# Reshaping an antibody interface against an Arm DNA-binding domain

The starting design was an antibody Fv that sat against the arginine- and lysine-rich strands and neighboring loops of an Arm DNA-binding domain-containing protein from Alteromonadales.

Target sequence: MSLSDNKLRNIKAPYTGKRELADRDGLTARITANAIITFNYRFRWQGKQQRIKIGRYPDIKLADARIKTGEYRQALLDGFDPLLN

Starting design: VH: DVQLQESGPSLVKPSQTLSLTCSVTGDSRTFEYWSWIRKFPGNRLEYMGYVYDEEPFYYNPSLKSRISITRDTSKNQYYLDLNSVTTEDTATYYCANYDIDYWGQGTLVTVSA VL: DIVLTQSPATLSVTPGNSVSLSCRASQSVGKDLHWYQQKSHESPRLLIKYAKLRTSGIPSRFSGSGSGTDFTLSINSVETEDFGMYFCQQDFNDPVTFGGGTKLEIK

The predicted pose of the binder on its target:
Amino acid sequence: MSLSDNKLRNIKAPYTGKRELADRDGLTARITANAIITFNYRFRWQGKQQRIKIGRYPDIKLADARIKTGEYRQALLDGFDPLLN
Amino acid sequence: DVQLQESGPSLVKPSQTLSLTCSVTGDSRTFEYWSWIRKFPGNRLEYMGYVYDEEPFYYNPSLKSRISITRDTSKNQYYLDLNSVTTEDTATYYCANYDIDYWGQGTLVTVSA
Amino acid sequence: DIVLTQSPATLSVTPGNSVSLSCRASQSVGKDLHWYQQKSHESPRLLIKYAKLRTSGIPSRFSGSGSGTDFTLSINSVETEDFGMYFCQQDFNDPVTFGGGTKLEIK
């Protein structure tokens, strides 16, 4: 299930929902009890799950997070470790 | 890889504040949340809370206002303060990352008169 | 809080035999259920992430199954180094919670 700006905008403290919501292509949003929303890119590298912080909503908006995810995903497809960027 | 190491006193008297430090070394660029977890005698594990970037933090409601978790990013350290301890706070204390796949070695803290 | 109930509390097994450890959640956690091993005088070690994914370095005799509320950790042909405590853990909702553990011991 994809994220939306409306869904993110309506998340308020105290937050009691899922700690992590998935978007697409490995983009996720981690949500704290204080309603802090942080975008991350999740991927596998050499058999290990990895995670790169993209940024905090709303400083980084969903559209921008998706663009950054695409960049990391392309680096991974090109054979580069996105963590060493 | 990341390495975590707890430090602090091993013995604390009732009613005092238990204060612990977690030192983080290695590549911590992927870890923005830091956690404290404790293991009681009898093998019960309790998630205590986390801190994010020195600002907002989450505390397990079971610890109410007794707990404070803070971080000093300039030192790559984060801290646990637990106020007004009793013998029921005797436990092995661990620091861990948010996903709880990296753990410190643990430090036994005994609360006794 | 989401309560994780592990059973049995103690499981006695002769090395070479296979065992299954149960973890039941008080409400659905999807696949956000993880398994740890803790031996005496050691920190917990992550075995299985997201119900089924073995982490790096974990022998293939360990496997996880389940989703929602009912989860199983299976150990095929238990070895002597496998004895110790096993915990399930959920991070679906805050607070993160752990099961009460299953002690795996030599029969």

All structures were modeled, and every statement about binding is a prediction drawn from them, not a measurement. HC and LC mark the binder's heavy and light chains, each numbered sequentially; residues without a chain label belong to the target.

HC Asp99 formed salt bridges with Arg30 and Arg51, HC Asp53 with Lys53, and HC Asp1 with Lys48. HC Tyr33 rested against Arg30 and Thr32, while HC Tyr52 and HC Pro56 met Ile36. HC Tyr98 and the LC CDR3 loop surrounded Arg19, which paired with LC Asp94. Each mutant was compared with the reference, the best design up to that point.

## 1. HC CDR2 with LC CDR2 and CDR3

Together, HC p.Tyr52Gln, LC p.Ser56Asn and LC p.Phe92Leu were predicted to weaken binding greatly. In the reference, HC Tyr52 lay against Ile36, LC Ser56 grazed Lys48, and LC Phe92 leaned on Lys18 while sharing a backbone hydrogen bond with Arg19. The mutant could not be placed reliably, so no single mutation could be blamed. None was kept.

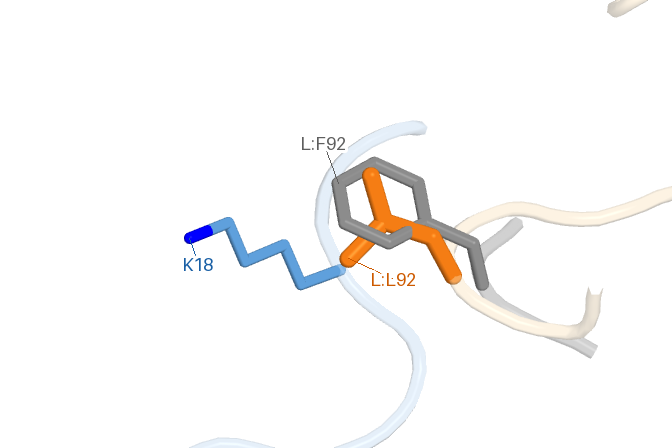
LC p.Phe92Leu beside Lys18, with the old side chain in gray, the new one in orange and the target in blue. Dashes in these pictures mark polar contacts in a single prediction; a bond that most other predictions lack is treated as absent in the text.

## 2. HC CDR2

With HC p.Pro56Ile, predicted binding was essentially unchanged. The proline had contacted Ile36, whereas the isoleucine met Thr38, apparently an even exchange of packing partners. The starting design remained the reference.

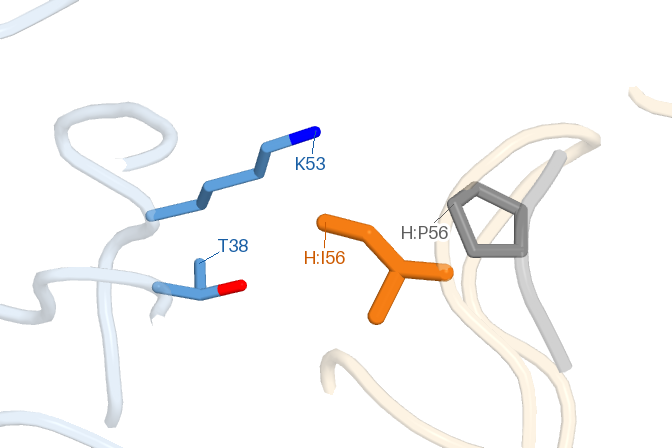
HC p.Pro56Ile near Thr38 and Lys53, with the old binder laid onto the new pose.

## 3. HC CDR1 and CDR2 with LC CDR3

After HC p.Glu32Tyr, HC p.Tyr52Leu and LC p.Asp94Ser, predicted affinity fell sharply. The original residues had touched Lys53, Ile36 and Arg19, respectively. Serine could not preserve the salt bridge to Arg19, a plausible cost, but the mutant's position was too uncertain to confirm this. It was discarded.

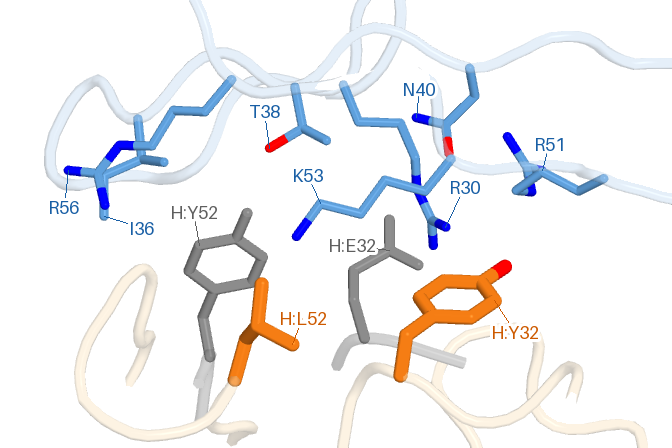
HC p.Glu32Tyr and HC p.Tyr52Leu near Arg30, Ile36 and Lys53, with the mutant laid onto the earlier pose.

## 4. HC CDR1

HC p.Glu32Asp with HC p.Tyr33Asp was predicted to strengthen binding. HC Asp32 lost the glutamate's contact with Lys53, while HC Asp33 replaced aromatic packing against Arg30 and Thr32 with a salt bridge to Arg30. Elsewhere, HC Arg29 gained a hydrogen bond to Gln50, and HC Tyr52 reached Arg30. Extra negative charge probably suited this basic surface, although the mutations were not tested separately. This mutant became the reference.

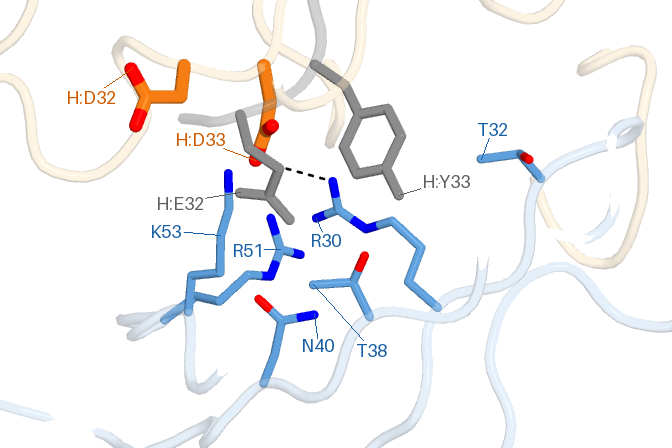
HC p.Tyr33Asp and HC p.Glu32Asp with Arg30, Thr32, Arg51 and Lys53.

## 5. LC CDR3

Combining LC p.Asn93Ile and LC p.Val96Tyr greatly reduced predicted binding. LC Asn93 had skimmed the loop from Thr16 to Arg19, and LC Val96 had lightly touched Arg19. No dependable arrangement emerged for the mutant, leaving the loss unexplained. The reference stood.

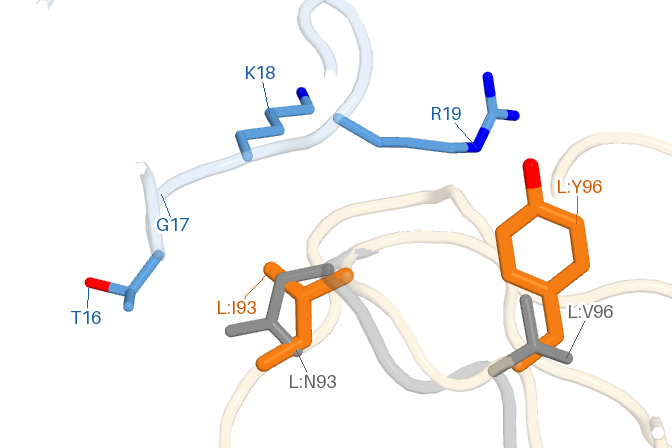
LC p.Asn93Ile and LC p.Val96Tyr beside Thr16, Gly17, Lys18 and Arg19.

## 6. LC CDR3

With LC p.Asp94Tyr alone, predicted affinity decreased. The tyrosine lay against Arg19, Thr32 and Ala33 and hydrogen-bonded to the Ile31 backbone, but the aspartate's salt bridge to Arg19 was gone. Charge pairing seemed worth more here than broader contact, and the aspartate was retained.

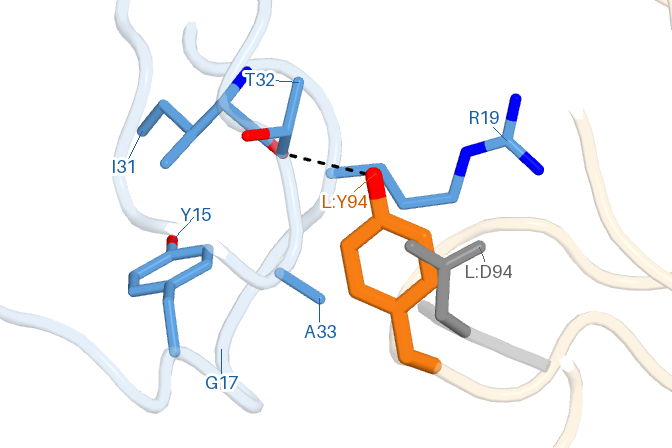
LC p.Asp94Tyr among Arg19, Ile31, Thr32 and Ala33.

## 7. LC CDR2

LC p.Ser56Gly improved predicted binding. The serine had no stable partner, whereas the glycine formed a backbone-to-backbone hydrogen bond with Gly47. Nearby, LC Lys49 met Gln49, and the LC Arg54 backbone bonded to Arg44. A closer fit of this binder segment to the target probably accounted for the gain. The mutation was carried forward.

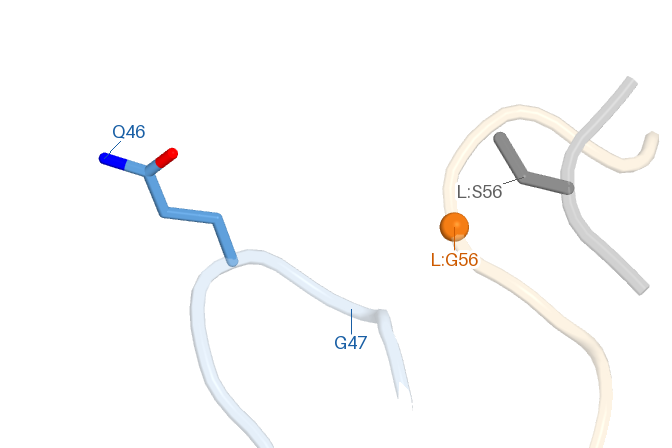
LC p.Ser56Gly next to Gln46 and Gly47.

## 8. HC CDR2

HC p.Tyr52Phe was predicted to weaken binding. Without its hydroxyl, the ring contacted Thr32 and Ile36 instead of Arg30 and Thr38. Other HC contacts appeared, but LC Lys49 lost Gln49 and LC Arg54 lost Arg44, suggesting a shift at the light chain's expense. The tyrosine stayed.

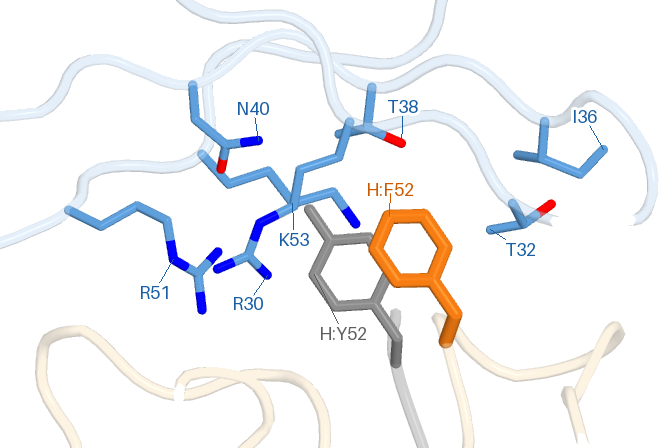
HC p.Tyr52Phe with Arg30, Thr32, Ile36 and Thr38.

## 9. LC CDR2 and CDR3

When LC p.Leu53Phe accompanied LC p.Asp94Tyr, predicted affinity fell steeply. The leucine had brushed Arg44 and Gln49, but the phenylalanine found no lasting partner. The tyrosine again exchanged the Arg19 salt bridge for packing and a bond to Ile31, and LC Gly56 lost its bond to Gly47. Losses in both loops may have added up. Neither mutation was kept.

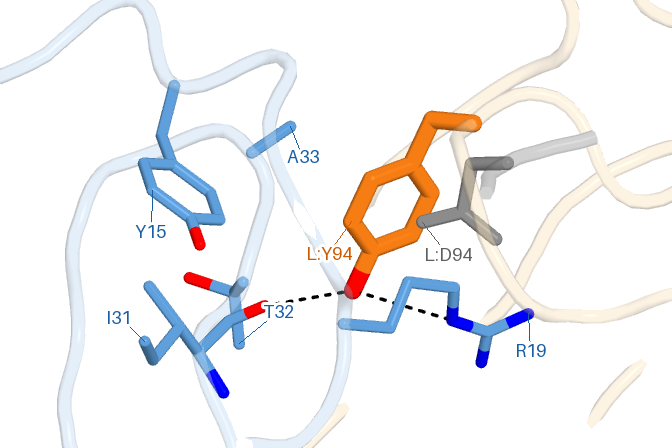
LC p.Asp94Tyr near Tyr15, Arg19, Ile31, Thr32 and Ala33.

## 10. HC CDR1 and CDR2

HC p.Asp33Glu with HC p.Tyr52Gly left predicted binding about the same. In the current reference, HC Asp33 bridged Arg51 and Lys53; the longer glutamate bridged Arg30 and Arg51. Glycine gave up the ring's packing against Arg30 and Thr38. The ring thus appeared dispensable, at least alongside this glutamate. The reference did not change.

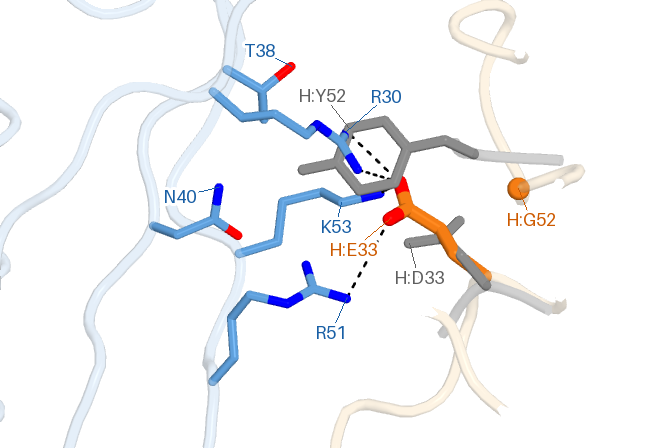
HC p.Asp33Glu and HC p.Tyr52Gly with Arg30, Thr38, Arg51 and Lys53.

## 11. HC CDR2 with LC CDR2

With HC p.Tyr52Phe and LC p.Tyr50Arg, predicted binding was reduced. The phenylalanine preserved contact with Arg30 and Thr38, but the arginine lost the packing of LC Tyr50 against Gln49. Neighboring LC bonds to Arg44 and Gly47 also vanished. The basic surface may have repelled the arginine, though the HC mutation had already been unfavorable alone. Both were dropped.

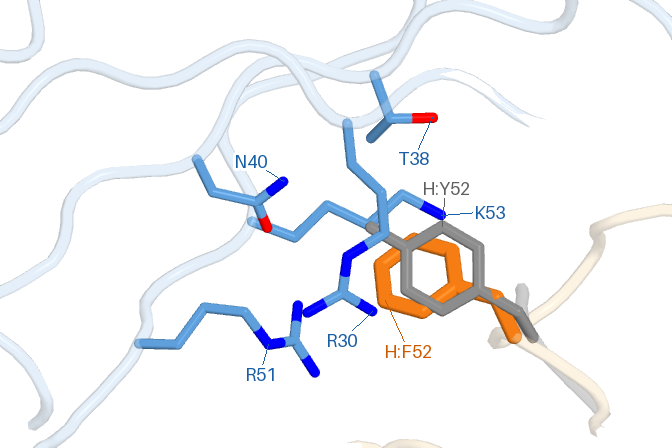
HC p.Tyr52Phe beside Arg30, Thr38 and Lys53.

## 12. HC CDR1 and CDR3 with LC CDR2

HC p.Asp32Lys, HC p.Asp99Asn and LC p.Gly56Asp together decreased predicted affinity. HC Asp32 had paired with Arg51, which the lysine only grazed. HC Asp99 had bridged Arg42 and Arg51, whereas the neutral asparagine merely brushed Arg30. LC Asp56 lacked the glycine's bond to Gly47. Removing acids from an arginine cluster was a likely cost, though not an isolated one. The reference was retained.

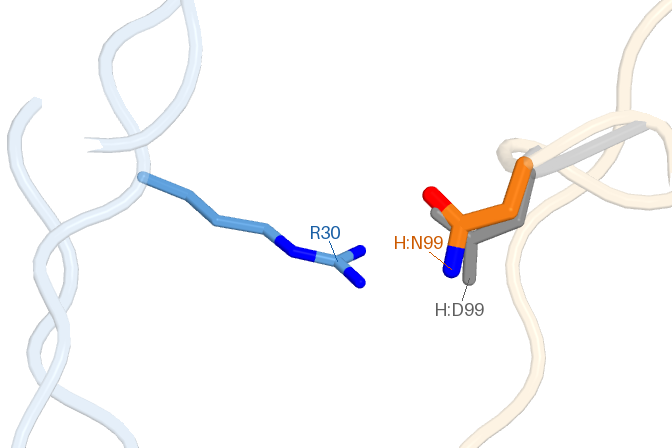
HC p.Asp99Asn near Arg30, with the old binder laid onto the new pose.

## 13. LC CDR1 and CDR3

After LC p.Asp32Glu, LC p.Asn93Tyr and LC p.Val96Met, predicted affinity held roughly level. The glutamate lost a faint contact with Lys18. Where their predecessors had made only glancing contact, LC Tyr93 settled against Gly17 and Lys18, and LC Met96 against Arg19. Losses elsewhere, including the salt bridge from HC Asp53 to Arg56, may have offset this packing. The mutant was not adopted.

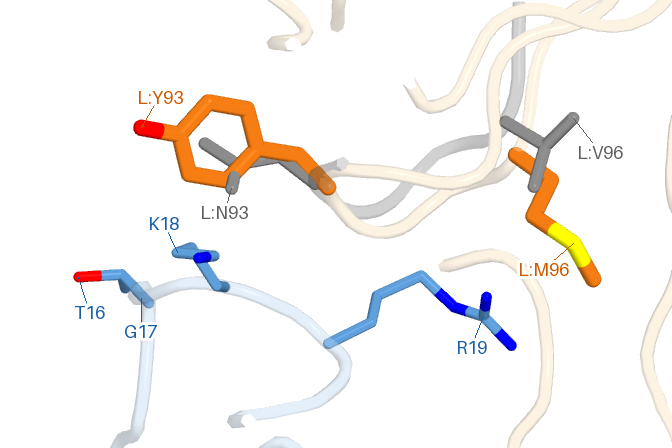
LC p.Asn93Tyr and LC p.Val96Met alongside Gly17, Lys18 and Arg19.

## 14. HC CDR2

When HC p.Pro56Ile was made in the current reference, predicted affinity rose. Here the proline only skimmed Asn34, while the isoleucine nestled against Ile36. This hydrophobic contact apparently outweighed losses that included the bridge from HC Asp53 to Arg56. The same mutation had been neutral in mutant 2, perhaps because proline then already reached Ile36. This mutant became the reference.

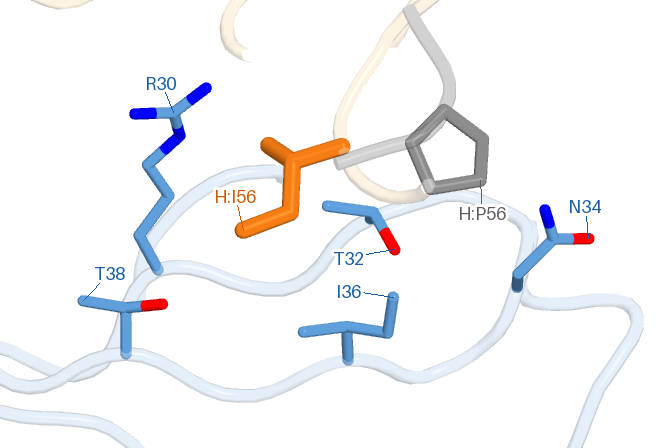
HC p.Pro56Ile with Asn34, Ile36 and Thr38.

## 15. LC CDR2 and CDR3

LC p.Gly56His, LC p.Phe92Leu and LC p.Asn93Tyr were jointly predicted to strengthen binding. The histidine kept the backbone bond to Gly47, added a hydrogen bond to the Gln46 backbone, and lay against Gly47 and Lys48. The leucine preserved the phenylalanine's contacts with Lys18 and Arg19, and the tyrosine turned a light touch into packing against Gly17 and Lys18. HC Asp1 also regained its salt bridge to Lys48. Fuller coverage of both target loops probably helped, although no mutation could be credited alone. All were kept.

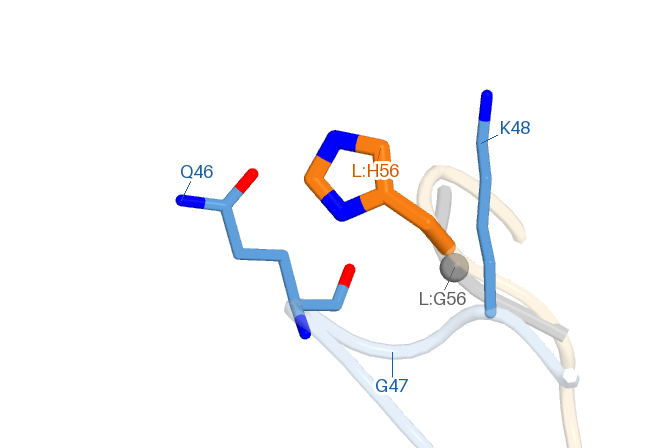
LC p.Gly56His beside Gln46, Gly47 and Lys48.

## The resulting design

Mutant 15 was the best overall, with predicted affinity far above that of the start and a confidently modeled interface. It carried HC p.Glu32Asp, HC p.Tyr33Asp, HC p.Pro56Ile, LC p.Ser56His, LC p.Phe92Leu and LC p.Asn93Tyr.

Final design: VH: DVQLQESGPSLVKPSQTLSLTCSVTGDSRTFDDWSWIRKFPGNRLEYMGYVYDEEIFYYNPSLKSRISITRDTSKNQYYLDLNSVTTEDTATYYCANYDIDYWGQGTLVTVSA VL: DIVLTQSPATLSVTPGNSVSLSCRASQSVGKDLHWYQQKSHESPRLLIKYAKLRTHGIPSRFSGSGSGTDFTLSINSVETEDFGMYFCQQDLYDPVTFGGGTKLEIK

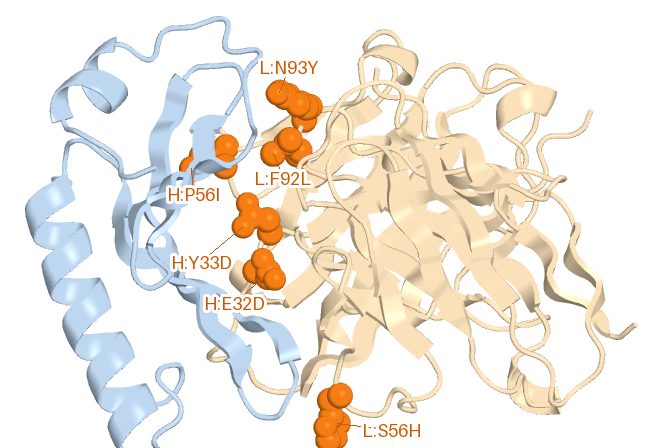
The whole final complex, with the target in pale blue, the binder in pale orange and side chains that differ from the start as orange spheres.

## What this target wanted from a binder

The predictions favored acidic side chains facing the basic strands. HC Asp32, HC Asp33 and HC Asp99 collectively engaged Arg30, Arg42, Arg51 and Lys53, while HC Glu55 paired with Arg56. Arg19 was best served by an acid at LC 94. HC Tyr98 and LC Tyr50 supplied both packing and hydrogen bonds to target arginines.

Around this charged center, the models favored a hydrophobic isoleucine at HC 56 against Ile36, and a residue at LC 56 that kept the backbone bond to Gly47, as glycine and histidine did. Leucine or phenylalanine at LC 92 and tyrosine at LC 93 suited the loop around Lys18.

The predictions disfavored trading the LC 94 salt bridge for aromatic packing, and placing phenylalanine at HC 52. Less certainly, because these came only in combinations, they argued against removing the acids at HC 32 and HC 99, introducing arginine at LC 50, and pairing isoleucine at LC 93 with tyrosine at LC 96.